User: How can a nanobody grip a site where exposed leucines lie among acidic and polar side chains? The target is sirohydrochlorin cobaltochelatase from Corynebacterium.

Target: MAIIVLSHGSRHPAAAGAVEELARATEDLTGEVTRAAYLDFTAPTLADAALTLALAGETQATVVPLLFTEGYHARVDVPTVAAEASELTGVDLRVAPVLGTGSDIAALLAARVHDPSAHLVIYSVGSSNAQANAAVERLAVRVGDLTGQSTSCIFATKAAGTPYGLAGVDAQCATHGSAEVLPLFVAPGLLLDLLEPRGVHRIGKTYDGGVPEPLGAALAPIVAARARGGAPGVVHARHSGQVAPVRFPLRGHATSVTVRN

Starting nanobody: QVQLVESGGGLVQAGGSLRLSCAASGYTSGLNINGWYRQAPGKERELVAGIISRVGTTYYADSVKGRFTISRDNAKNTVYLQMNSLKPEDTAVYYCAAANKKNLSEKYWGQGTQVTVSS

Here is the predicted structure of the unmutated complex.
């Protein structure tokens, strides 16, 4: 069954390339035709991607939203755009669960640690929705449990509290002597770029060249799991205007939830 | 039954233009999804442009966006690909395709037309 990885979209010049690399890595891993699509700012749209699949003879595809938290996009925009694209093209589009903040995301972040003695900073966009921010904070705790390292969570935007962004990361570096930033980002973005300025060299050992590396193509196994329904007991549902909650049945963890950004 | 016939291919200098046509005949009712593909020597066939008839939704591969335009003349049952600012890497056999959104497994192909762009 074909896969569409669905990004919000970004005006950042490197964002589309990173999402396309993730689509290619997902195709290489699964053997399933995989296409990138975007909700906004960037072509192709979900309808454009579905048109390409229809022309390739695909009758159905799974849409994997590249979102770590559930909000308006996950609950409303993605199901709406999928229904419209399906009507236009005749391709049956099924919306998979979001990437989330569960055990597999934690394992991926933990595997990217370079300095086993560093304090770890999970860096995320942040939200005015306290539940979404709490999910990222719990993710940071899981990464700490997996690595045996101290962790904290810093958000790129003021909406989740202060200090935030570069000032927040600098405060962690000052408190702990050094820190390694683990970005909870799919692709390069303007909020991630804000970590670049002012010579943050101590961050730079794990944040070399200014801007931390997003997860990118390393997400391919997780995208594949969402697309396939994952381990037994993963539920994928298609609802008008909603994304159903997904229970992720990995040992020793974790319930996914619907959240608003 | 349904036949798709491409025309308009040929040899052109880099920077030039060509317009490809895909005329559909036979029982064409409900063929509302059209596409142009190309296949260069040693490469896989790739989708270049697509259109959904009457709605006008279009798709373009990044390599051709801004240079190529797909369109449809419903009265003539003909789909066009206007190719401007042609480059040597556009050299390929170009195929048109048609499908019905209500039965995507039923898909029709033309025989192809050669486009050669010389430097």

Advisor: It has to cover the leucines while leaving polar groups water or a partner. All structures and binding effects here are computed, not measured. Numbering is sequential along each chain. Substituted residues are the nanobody's, and those they touch are the target's.

User: Take aspartate in place of Gly50, which grazes Leu51 and Leu55, and leucine in place of Ile52, which rests against Leu51 and Leu88. Does this CDR2 variant bind more or less avidly?

Advisor: Far less avidly, by prediction, with no reliable pose. Burying a charge beside leucines is probably costly, but either substitution could be responsible.

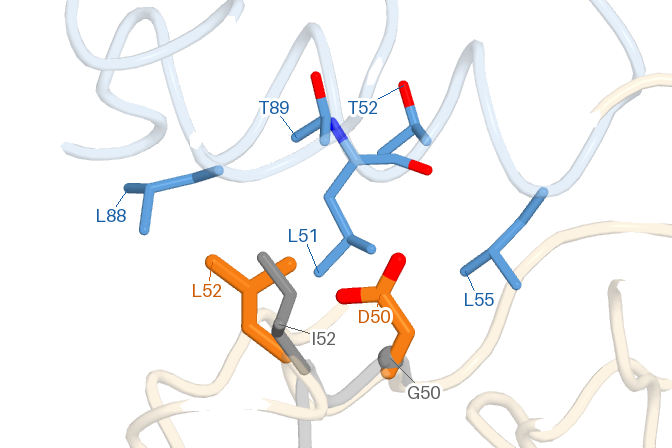
Asp50 and Leu52 overlaid on the earlier pose near target Leu51, Leu55 and Leu88, with old side chains gray, new ones orange and target residues blue. The close-ups each come from a single predicted structure, whose polar contacts are dashed; the text follows the consensus of the predictions, so the two can differ.

User: Do valine in place of Gly35, isoleucine in place of Gly50 and tyrosine in place of Leu104 improve binding? Both glycines brush Leu55, Gly50 also Leu51, and CDR3's Leu104 lies against Ala54, Thr59, Gly90 and Val91.

Advisor: No, predicted binding is much worse, and no convincing complex forms. All three add bulk, so crowding is plausible.

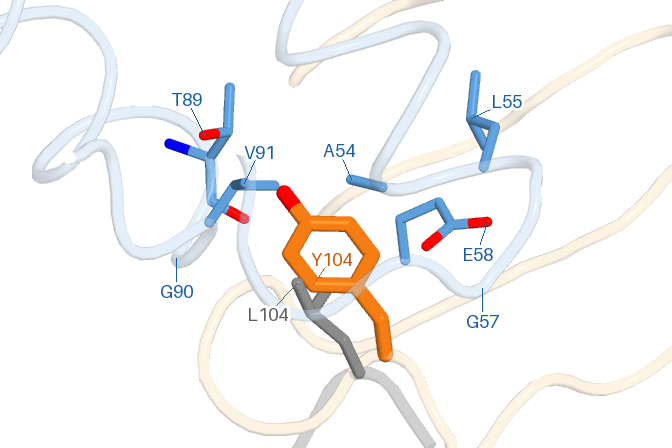
Tyr104 overlaid on the earlier pose near target Ala54, Gly90 and Val91.

User: Would phenylalanine in place of Ile33, which meets Leu55 and Thr89 from CDR1, disrupt binding?

Advisor: Yes, severely in the model, which finds no dependable pose. The ring is hydrophobic too, so shape or size is the likely problem.

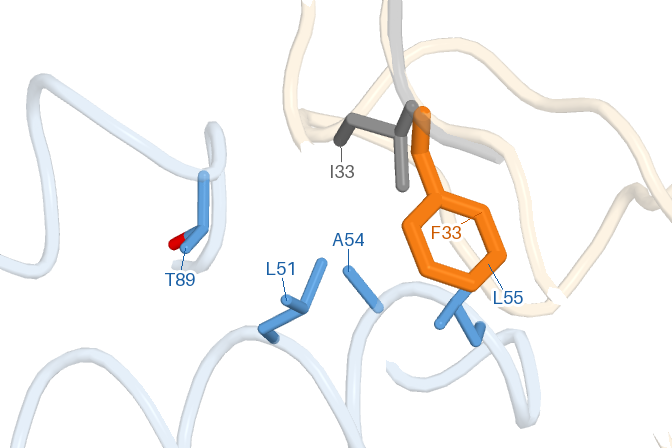
Phe33 overlaid on the earlier pose near target Leu51, Leu55 and Thr89.

User: CDR2's Tyr59 leans on Asp48 and Thr52. Is binding more or less avid with glutamine in place of it?

Advisor: More avid, by prediction, so this becomes the working design. Gln59 keeps Asp48 and trades Thr52 for Leu51, which the nanobody's Ile33 now reaches too. A slimmer, flexible side chain may settle better against this helix.

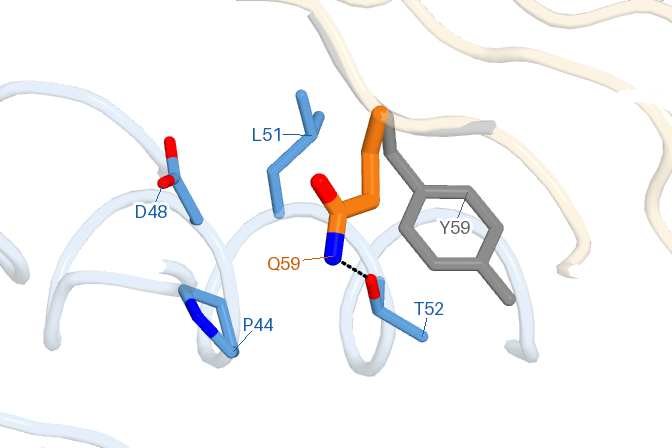
Gln59 near target Asp48, Leu51 and Thr52, with the old binder overlaid on the new pose.

User: Do glutamate in place of Arg54, serine in place of Thr57 and arginine in place of Lys102 help? Only Thr57 has steady contacts, light ones with Asp48 and Leu51.

Advisor: Yes, predicted binding goes up, and all three are kept. Glu54 grazes Leu88, Ser57 grazes Leu51, Arg102 has no steady partner, and the nanobody's Ile52 loses Leu88. These contacts don't explain the gain.

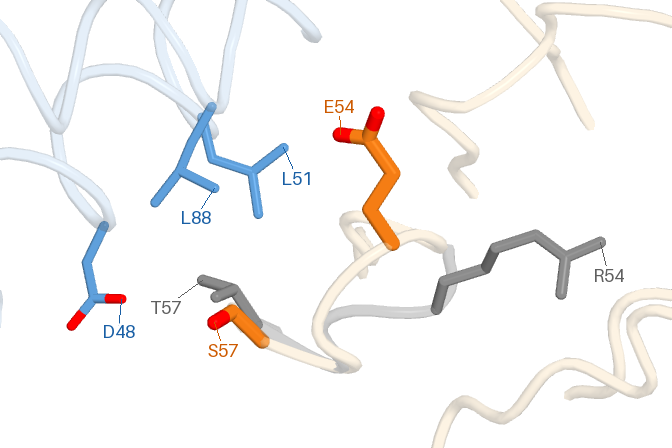
Ser57 and Glu54 near target Asp48, Leu51 and Leu88.

User: Would tyrosine in place of Gln59, now against Asp48, and glutamate in place of Ser105, which has no steady contact, disrupt binding?

Advisor: Yes, modelled binding weakens. Tyr59 meets Thr52 instead, Glu105 meets Thr59, and the nanobody's Ile52 regains Leu88. Undoing the helpful glutamine probably contributes.

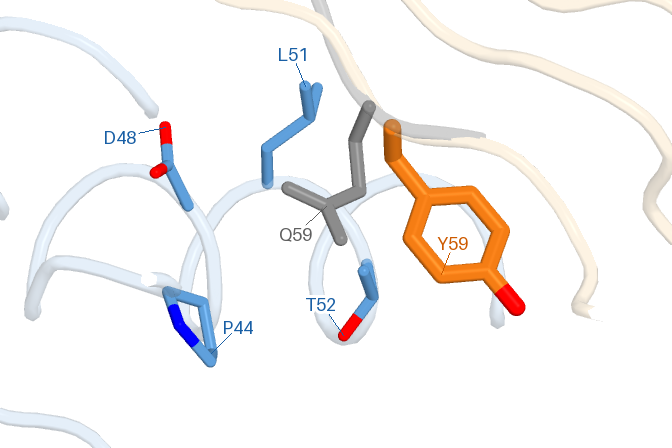
Tyr59 near target Asp48, Leu51 and Thr52.

User: Combine that same pair with alanine in place of Asn34, which skims Leu55. More or less avid than the working design?

Advisor: Less avid, the prediction says. Ala34 still skims Leu55, the pair makes the same contacts, and the nanobody's Lys107 gains packing against Leu55. Alanine apparently cannot offset the pair.

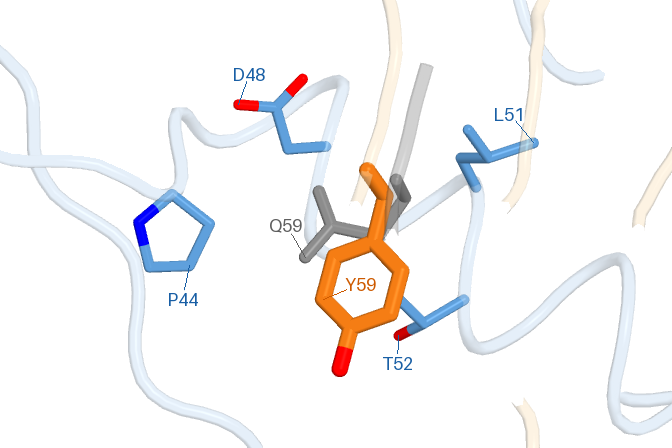
Tyr59 in this variant, near target Asp48, Leu51 and Thr52.

User: Do valine in place of Ile33 and asparagine in place of Gly35 strengthen binding? Ile33 contacts Leu51, Leu55 and Thr89, while Gly35 brushes Leu55.

Advisor: No, predicted binding falls sharply, without a credible pose. Valine may leave a gap, or asparagine may crowd the leucine.

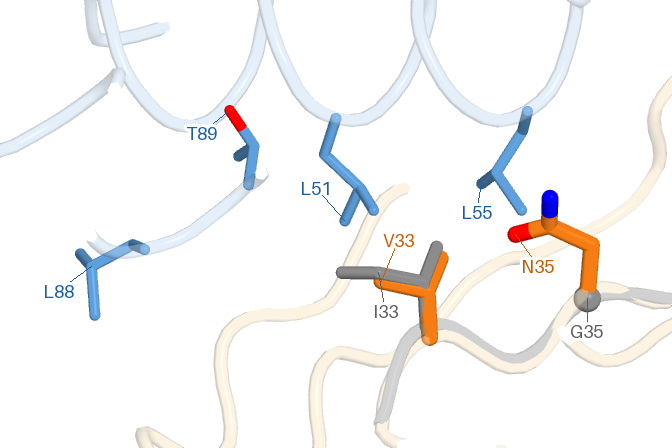
Val33 and Asn35 overlaid on the earlier pose near target Leu51, Leu55 and Thr89.

User: Would valine in place of Ile33 be disruptive alongside histidine in place of Leu104, which still covers Ala54, Thr59, Gly90 and Val91?

Advisor: Yes, greatly so in the model, and no pose is trustworthy. A polar ring may suit that largely nonpolar patch poorly, though valine could also be the cause.

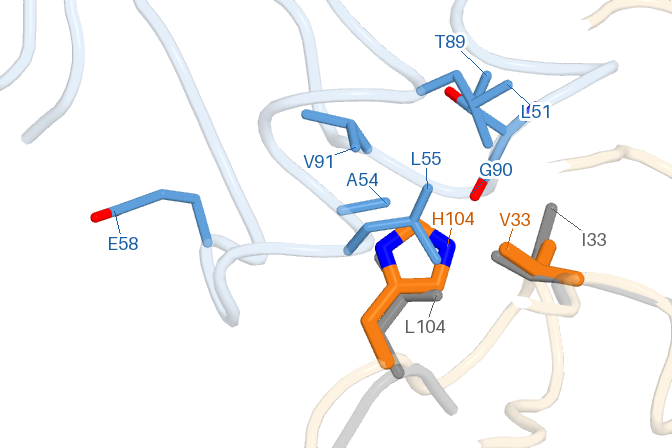
His104 and Val33 overlaid on the earlier pose near target Ala54, Leu55 and Val91.

User: Try leucine in place of Ser29 and lysine in place of Ala99, neither of which steadily touches the target. More or less avid?

Advisor: More avid, as computed, and both join the working design. Leu29 makes no steady contact, but CDR3's Lys99 lies against Ala54 and hydrogen bonds to its backbone. Elsewhere on the nanobody, Ile52 regains Leu88, Leu47 loses Thr52, and Lys107 loses its hydrogen bond to Leu55. Lysine's reach to a carbonyl near the helix end is the likelier explanation, though it is not tested alone.

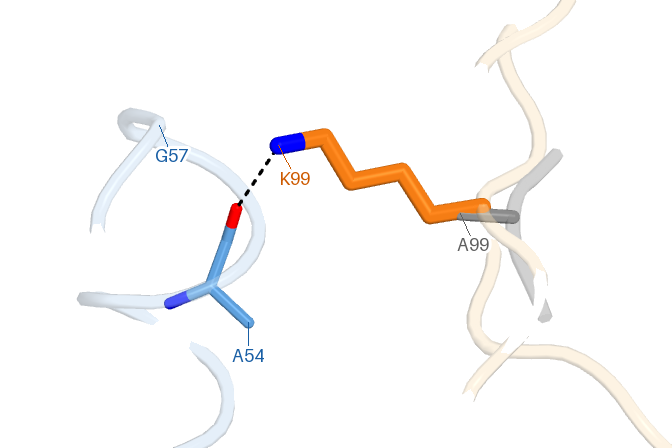
Lys99 near target Ala54 and Gly57, with the old binder overlaid on the new pose.

User: Do alanine in place of Asn34 and glutamine in place of Lys107 improve binding? Asn34 skims Leu55, and Lys107 now only grazes Val259 and Asn261.

Advisor: Yes, predicted binding rises, and both carry forward. The pose shifts, Ala34 still skims Leu55, and Gln107 has no steady partner, so the contacts offer no clear reason.

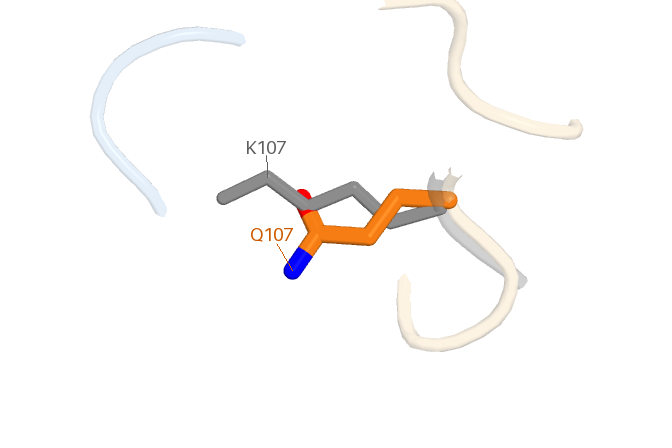
Gln107, with the old binder overlaid on the new pose and no target residue close enough to draw.

User: Would serine in place of Asn32, alanine in place of Gly56 and glutamate in place of Ser105 disrupt binding? None of the three has a steady contact.

Advisor: Yes, binding is predicted to weaken. The pose moves, Glu105 brushes Gln242 and Val243, and the nanobody's Ser57 gains a hydrogen bond to Asp48. Ser32 and Ala56 make no steady contact, so any effect of theirs is probably indirect.

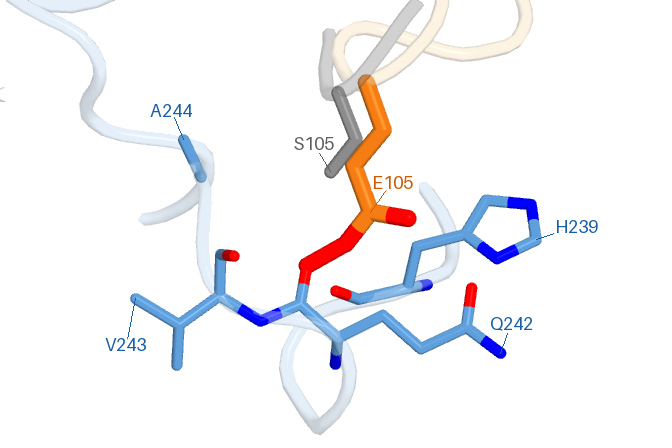
Glu105 near target Gln242 and Val243, with the old binder overlaid on the new pose.

User: And alanine in place of that noncontacting Gly56 alone: more or less avid?

Advisor: Less avid, by prediction. Ala56 has no steady partner, the pose shifts, and the same Ser57 hydrogen bond appears. CDR2 may need a backbone shape that glycine adopts more easily.

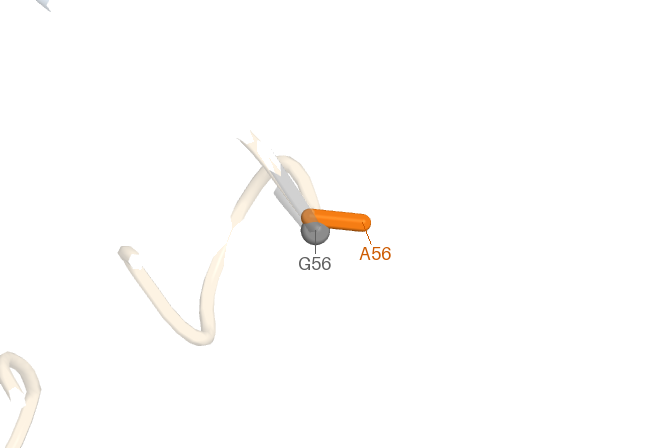
Ala56, with the old binder overlaid on the new pose and no target residue close enough to draw.

User: In the present working design, do tyrosine in place of Gln59 and glutamate in place of Ser105 help? Gln59 meets Asp48 and Leu51, while Ser105 has no steady partner.

Advisor: No, predicted binding is far worse. In a shifted pose, Tyr59 meets Thr52 and Glu105 has no steady contact. The nanobody's Ile33 and Lys101 gain Thr89, but Ile33 loses Leu51. Poorer coverage of that leucine may matter.

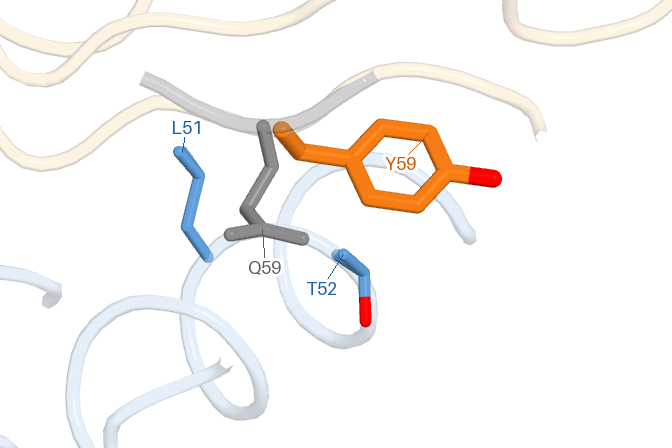
Tyr59 near target Leu51 and Thr52, with the old binder overlaid on the new pose.

User: Would that pair disrupt binding together with serine in place of the noncontacting Asn32?

Advisor: Yes, modelled binding drops. The pose shifts, Tyr59 again trades Asp48 and Leu51 for Thr52, and the nanobody's Ile52 gains Ala47. Glu105 grazes Thr59 and Ser256 through Thr258, while Ser32 has no steady partner. Losing glutamine remains a likely cause.

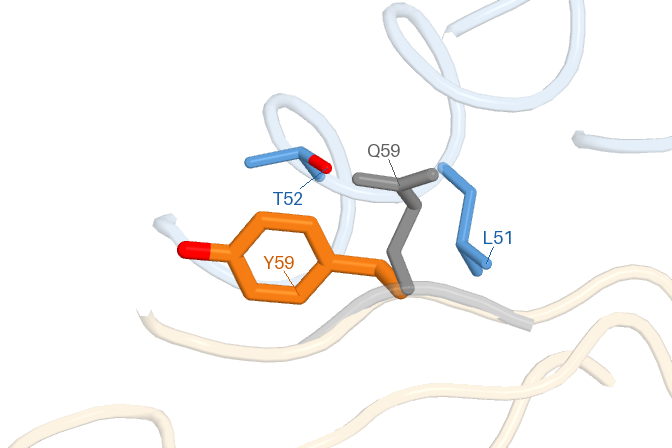
Tyr59 in this variant near target Leu51 and Thr52, with the old binder overlaid on the new pose.

User: Which design is best overall, and what does this target want?

Advisor: The design carrying Leu29, Ala34, Glu54, Ser57, Gln59, Lys99, Arg102 and Gln107 has a confidently modelled interface and is predicted to bind far better than the start.

Final nanobody: QVQLVESGGGLVQAGGSLRLSCAASGYTLGLNIAGWYRQAPGKERELVAGIISEVGSTQYADSVKGRFTISRDNAKNTVYLQMNSLKPEDTAVYYCAAKNKRNLSEQYWGQGTQVTVSS

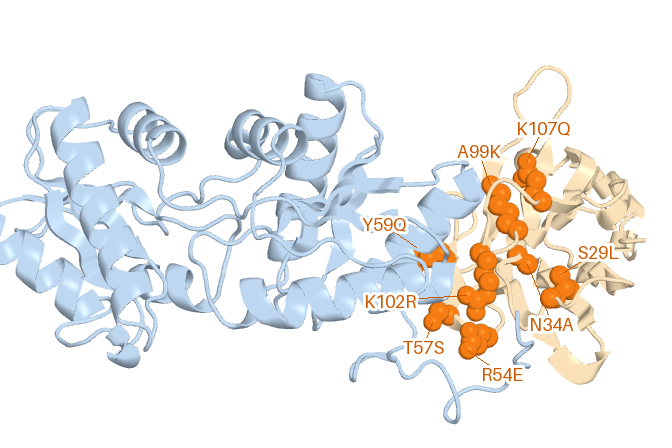
The final complex, with the target pale blue, the binder pale orange and side chains that differ from the start as orange spheres.

The predictions favor a closely fitted hydrophobic center. The nanobody's Ile33, Leu47, Ile52 and Val55 cover the target's Leu51, Leu55 and Leu88, while its Leu104 sits against Ala54, Thr59, Gly90 and Val91.

Around this, they favor polar side chains with reach. The nanobody's Tyr37, Lys99 and Lys101 hydrogen bond to the backbones of target Leu55, Ala54 and Glu87 respectively, and Lys101 also forms a salt bridge with Glu87. Its Gln59 is preferred to tyrosine beside target Asp48 and Leu51.

On the nanobody, they argue against phenylalanine at 33 and alanine at 56. Less certainly, because these appear only in combinations, they discourage valine at 33, leucine at 52, rings at 104, glutamate at 105, and replacing Gly35 or Gly50.